The target is the ribosomal silencing factor RsfS from Spirochaetota.

Target sequence: MEKTVSLRDAAVQLGKLVQDHKGVDVVVLDVTGRNSWADYFVIATVTSGAHSRGLQKNIYEQLKALDLEIHPARRKLPDGDEWTLIDLGPVIVHLMTPMARGFYDLEKLWFGAPNLLAE

Starting nanobody (numbered sequentially, not by an antibody scheme): QVQLQESGGGLVQAGGSLRLSCAASGTIFSNLSMGWYRQAPGKERELVAGIRPDGITHYADSVKSRFTISRDNAKNTVYLQMNSLKPEDTAVYYCAAFLYDGEINFYWGQGTQVTVSS

All structures here are computer models, and every effect on binding is predicted from their interfaces rather than measured.

## Candidate 1: F106→V

The binder's F106, in CDR3, lies against target P78, W83 and Y104. With valine there, the candidate ranks far worse than the starting design and is dropped. No reliable binding pose emerges. Valine is probably too short to replace a ring that spans a proline and aromatic side chains.

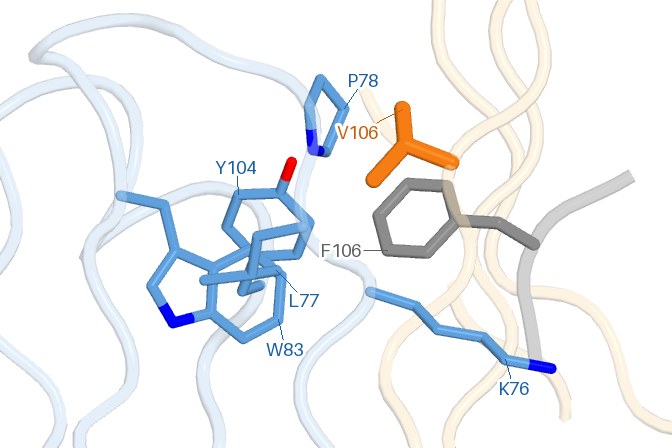
F106→V near target P78, W83 and Y104, with the old side chain in gray, the new one in orange and target residues in blue. In every panel, a dashed line is a polar contact in that particular model; the text goes by what most predictions agree on, which may be fewer bonds.

## Candidate 2: S33→Y + I51→M + R52→H + F98→G

Binder S33 in CDR1 touches target F103, which I51 in CDR2 only grazes. R52, also in CDR2, contacts F103, forms a salt bridge with target D105 and hydrogen-bonds to the target's G102 backbone. F98 in CDR3 rests on target W83, Y104 and L106.

This combination is a much poorer predicted binder, and the starting design stays. The model cannot place it with confidence. Losing the arginine's charge or the phenylalanine's ring could matter, but the mutations cannot be judged separately here.

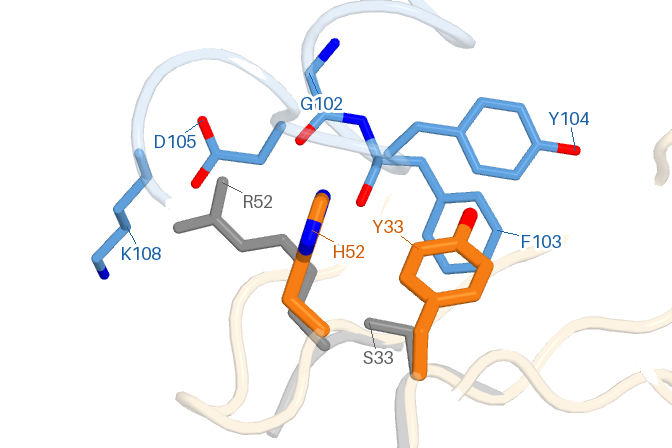
R52→H and S33→Y, overlaid on the earlier design's pose, near target G102, F103, Y104, D105 and K108.

## Candidate 3: I104→M

Binder I104, in CDR3, contacts W83 on a target strand. Methionine lowers predicted affinity and is not kept. It reaches target W37 and L106 as well as W83, and its backbone hydrogen-bonds to target R75, while binder Y100 loses touch with W37. The wider contacts do not explain the decline, though a flexible chain may fill this hydrophobic site poorly.

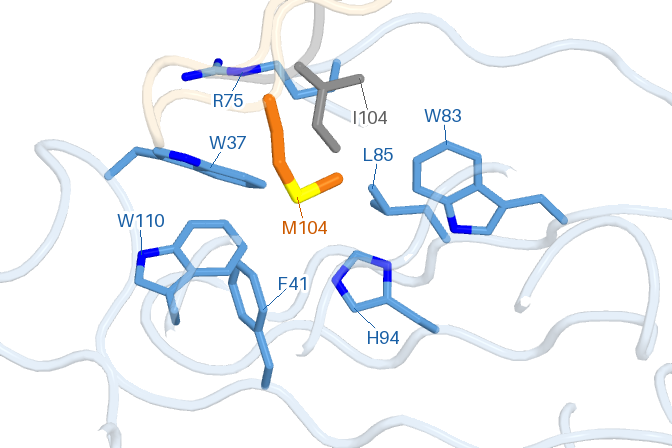
I104→M among target W37, R75, W83, L85 and H94.

## Candidate 4: G102→T

The binder's G102, in CDR3, makes a backbone hydrogen bond to target W37. The threonine candidate ranks worse and is set aside.

Threonine touches target W110, and new hydrogen bonds appear, including from binder E103 to target S36 and R75. However, the bond to W37 is gone, and binder Y100 no longer contacts W37 or W110. Adding a side chain may push the loop out of a shape that glycine allows.

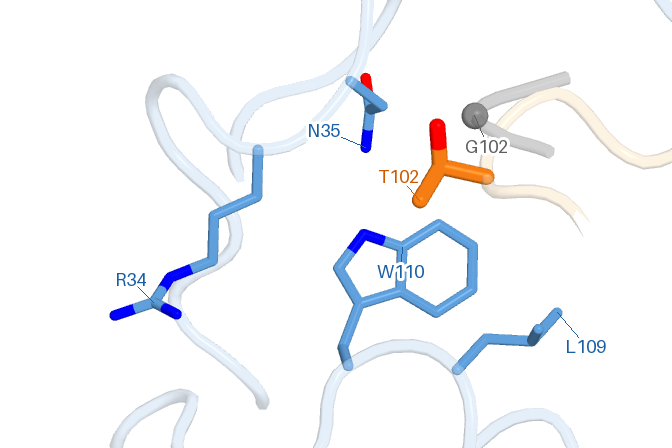
G102→T beside target R34, N35, L109 and W110.

## Candidate 5: F98→V

Binder F98 sets its ring against target W83, Y104 and L106. Predicted affinity is about the same with valine, so the starting design remains the best design so far.

Valine contacts target F103 instead. Binder Y100 trades its contacts with target W37 and W110 for a hydrogen bond to the target's Y104 backbone, and framework R45 gains a backbone bond with target G80. These shifts may offset one another, suggesting that the ring is replaceable.

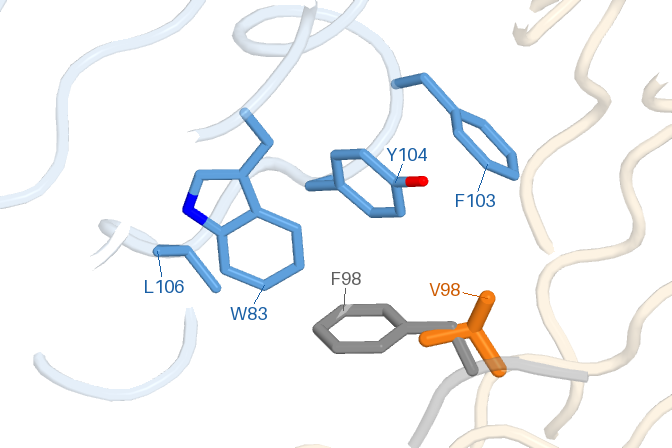
F98→V near target W83, F103, Y104 and L106.

## Candidate 6: I104→E

This mutation puts an acid where binder I104 meets target W83. The candidate ranks far worse and is discarded. Its pose is uncertain, but burying a carboxylate among largely hydrophobic side chains is likely to be costly, even with target R75 nearby.

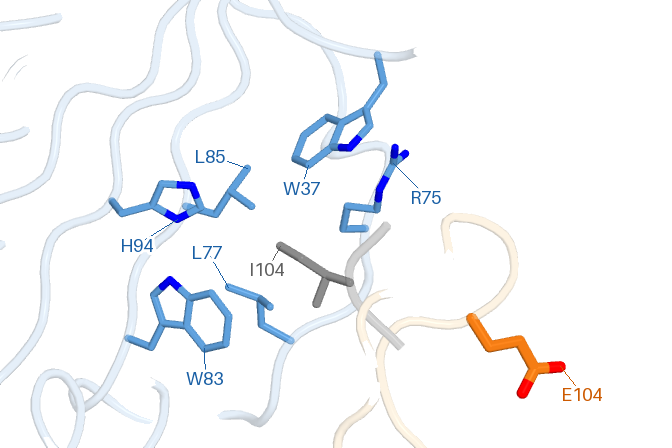
I104→E, overlaid on the earlier design's pose, near target W37, R75, L77, W83 and L85.

## Candidate 7: R52→T

Binder R52 pairs with target D105, lies along F103 and hydrogen-bonds to the target's G102 backbone, though it is also near the like charge of target K108. Predicted affinity falls sharply with threonine, and arginine stays.

The model finds no convincing complex. Threonine lacks both the reach and the charge for arginine's interactions, which probably outweigh any repulsion from K108. The histidine in candidate 2 may have had the same shortcoming.

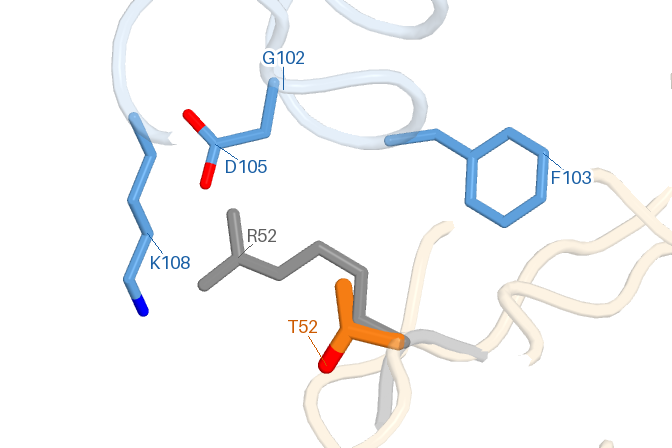
R52→T, overlaid on the earlier design's pose, near target G102, F103, D105 and K108.

## Candidate 8: Y100→D

In CDR3, binder Y100 covers target W37, F41, L106, L109 and W110. Aspartate makes a poorer predicted binder and is not carried forward. Its placement is too uncertain for contacts to be read, but a short, charged side chain seems ill suited to this broad nonpolar patch.

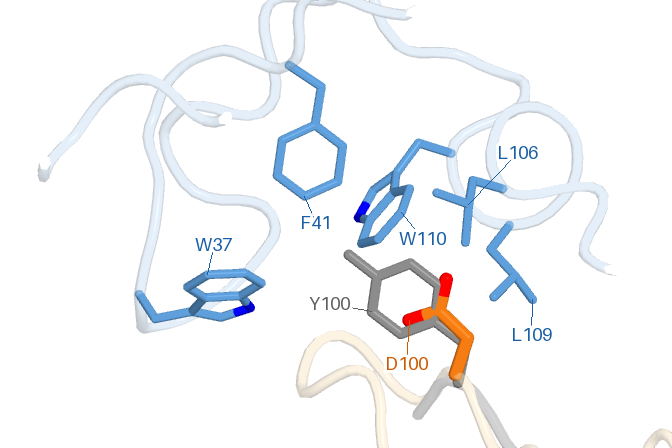
Y100→D near target W37, F41, L106, L109 and W110.

## Candidate 9: G102→Y

Tyrosine replaces binder G102, whose backbone hydrogen-bonds to target W37. The candidate ranks worse, leaving the starting design in place.

The ring reaches target R34, L109 and W110, while binder E103 bonds to target S36 and binder I104 touches target F41. As with threonine, though, the backbone bond disappears and binder Y100 loses W37 and W110. Such different side chains having the same effect suggests that the loop fits best with glycine.

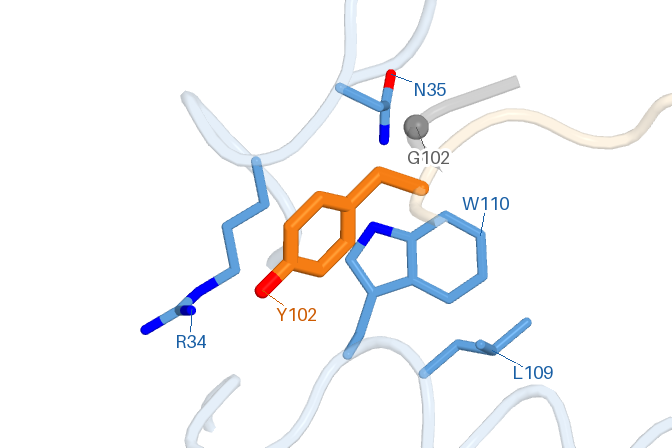
G102→Y beside target R34, N35, L109 and W110.

## Candidate 10: I51→V

Binder I51 has only marginal contact with target F103. Valine leaves the ranking essentially unchanged and is not adopted. It is just as peripheral, which probably explains the tolerance. Binder Y100 loses target W37 here too, so that loss alone seems insufficient to account for the earlier declines.

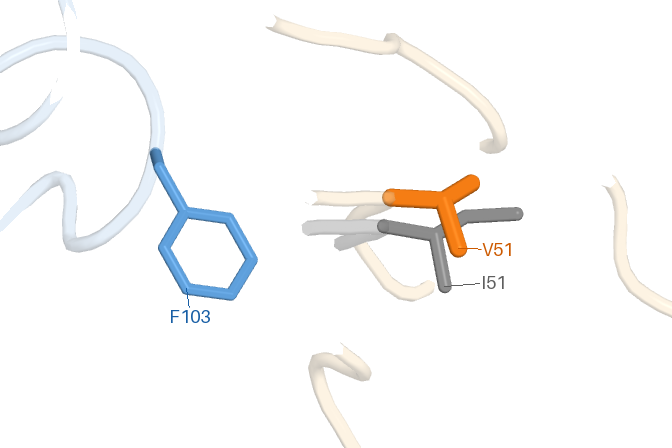
I51→V near target F103.

## Candidate 11: S33→K

The small binder residue S33 touches F103 on a target helix. With lysine, predicted affinity is higher, and this candidate becomes the best design so far.

K33 keeps the F103 contact and extends to target Y104. Its long aliphatic stem probably covers these rings better than serine can. Target D105 is nearby, but no salt bridge with the lysine is seen.

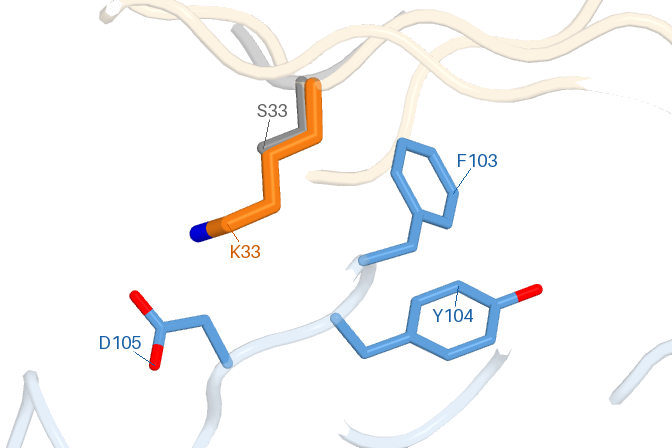
S33→K beside target F103, Y104 and D105.

## Candidate 12: G50→L

Binder G50, in CDR2, just brushes target F103. The leucine candidate ranks far below the K33 design and is dropped. It has no dependable pose. The space next to glycine may be what lets F103 approach, in which case leucine would block it.

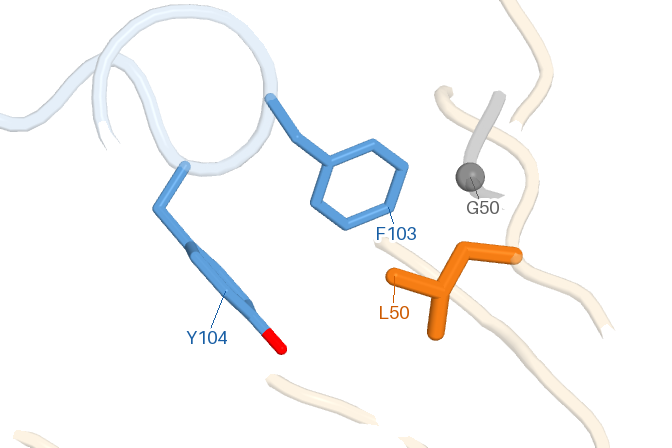
G50→L near target F103 and Y104.

## Candidate 13: H58→F

Binder H58, in CDR2, lies against target M99, G102 and F103. Phenylalanine gives a better predicted binder, which is carried forward with K33 as the best design so far.

F58 touches the same target residues. The gain therefore probably comes from chemistry, since a nonpolar ring suits this helix face better than a polar imidazole does.

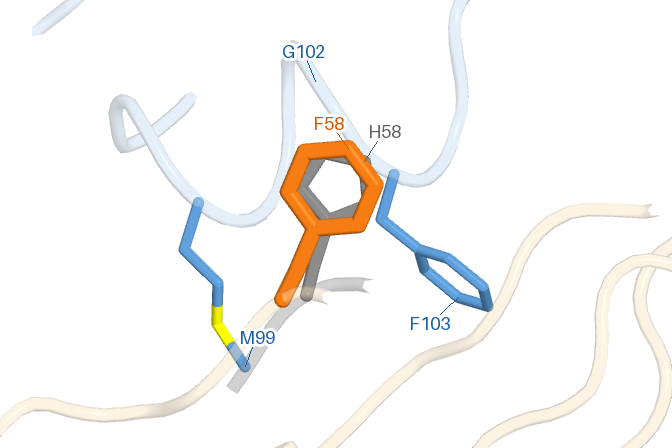
H58→F against target M99, G102 and F103.

## Candidate 14: G50→F

An aromatic ring replaces binder G50, at the fringe of target F103. Predicted affinity is much lower, and glycine is retained. As with leucine, the model settles on no trustworthy pose. Both results suggest too little room for a bulky side chain, whether aliphatic or aromatic.

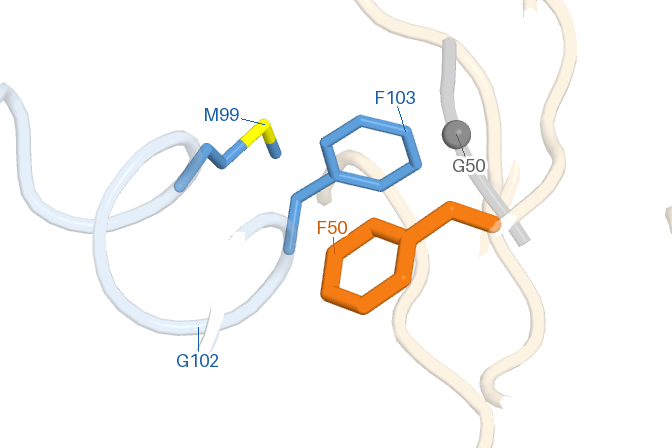
G50→F near target M99, G102 and F103.

## Candidate 15: G35→Y

Binder G35, in CDR1, also makes only slight contact with target F103. Tyrosine ranks far worse and is not kept. With no credible pose to inspect, the cause is uncertain, but the side chain may crowd target F103 and Y104 or neighboring binder residues.

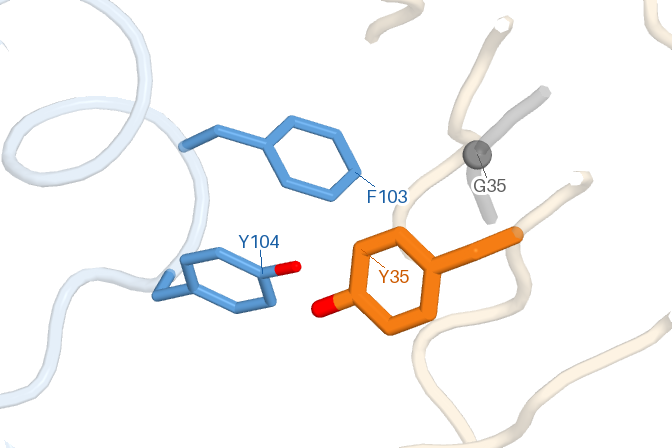
G35→Y near target F103 and Y104.

## Candidate 16: M34→Y + I51→L + L99→E + I104→F

Binder M34 in CDR1 and I51 in CDR2 hardly reach target F103, and L99 in CDR3 has no consistent target contact. In the best design so far, I104 touches target R75 and W83. The combination ranks better, and all its mutations are carried forward.

Y34 and L51 remain peripheral, and E99 makes no stable contact. Binder F104 sits among target W37, R75, L77, W83, L85, H94, L106 and W110. Binder Y100 gains a hydrogen bond to W37, while binder F98 loses L106. A rigid ring may fill the pocket better than methionine or glutamate could, but F104 is not tested alone, so the gain belongs to the set.

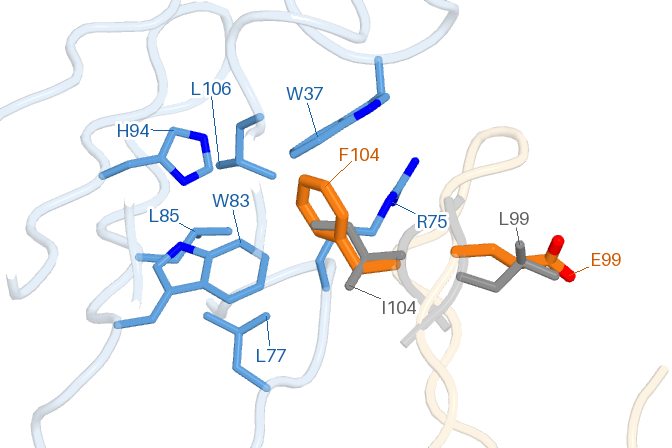
I104→F and L99→E, with target W37, R75, L77, W83, L85, H94 and L106.

## Candidate 17: G35→N

Asparagine takes the place of binder G35, on the edge of target F103. The result is a far poorer predicted binder, so candidate 16 stands. Again, no pose is well supported. Since a modest polar side chain fares badly, as tyrosine did, the position probably needs glycine's small size or backbone freedom.

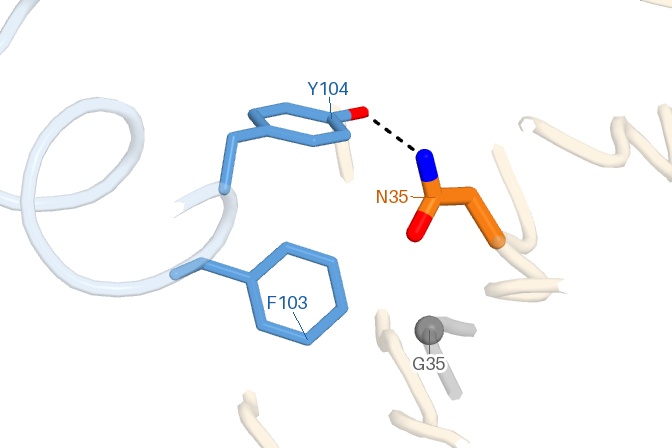
G35→N near target F103 and Y104.

## The final design and what the target favors

The best design overall is candidate 16, carrying S33→K + M34→Y + I51→L + H58→F + L99→E + I104→F. It ranks far better than the start, and its interface is modelled with confidence.

Final sequence: QVQLQESGGGLVQAGGSLRLSCAASGTIFSNLKYGWYRQAPGKERELVAGLRPDGITFYADSVKSRFTISRDNAKNTVYLQMNSLKPEDTAVYYCAAFEYDGEFNFYWGQGTQVTVSS

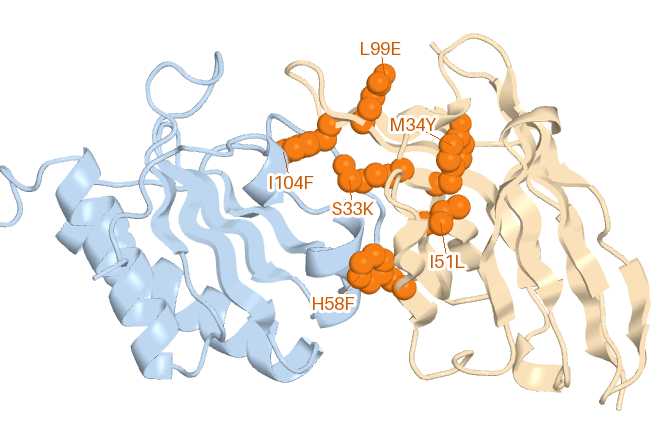
The whole final complex, with the target in pale blue, the binder in pale orange and side chains that differ from the start as orange spheres.

Around target M99 to D105, the predictions favor covering the helix with nonpolar surface, supplied by binder F58, the stem of K33 and framework L47. They also favor a long, positively charged side chain at binder position 52, where arginine pairs with target D105.

In CDR3, they favor aromatic rings: binder F106 against target P78, W83 and Y104, and binder Y100 against target L109 and W110. Phenylalanine at binder position 104 fills the pocket around target W83, although its support comes from a combined change. Binder positions 51 and 98 tolerate valine without a predicted gain.

The predictions argue against acids at binder positions 100 and 104, methionine at 104, and shortening R52 or F106. They favor keeping the binder's glycines at 35, 50 and 102, where every replacement tried lowers predicted affinity, even when it adds contacts.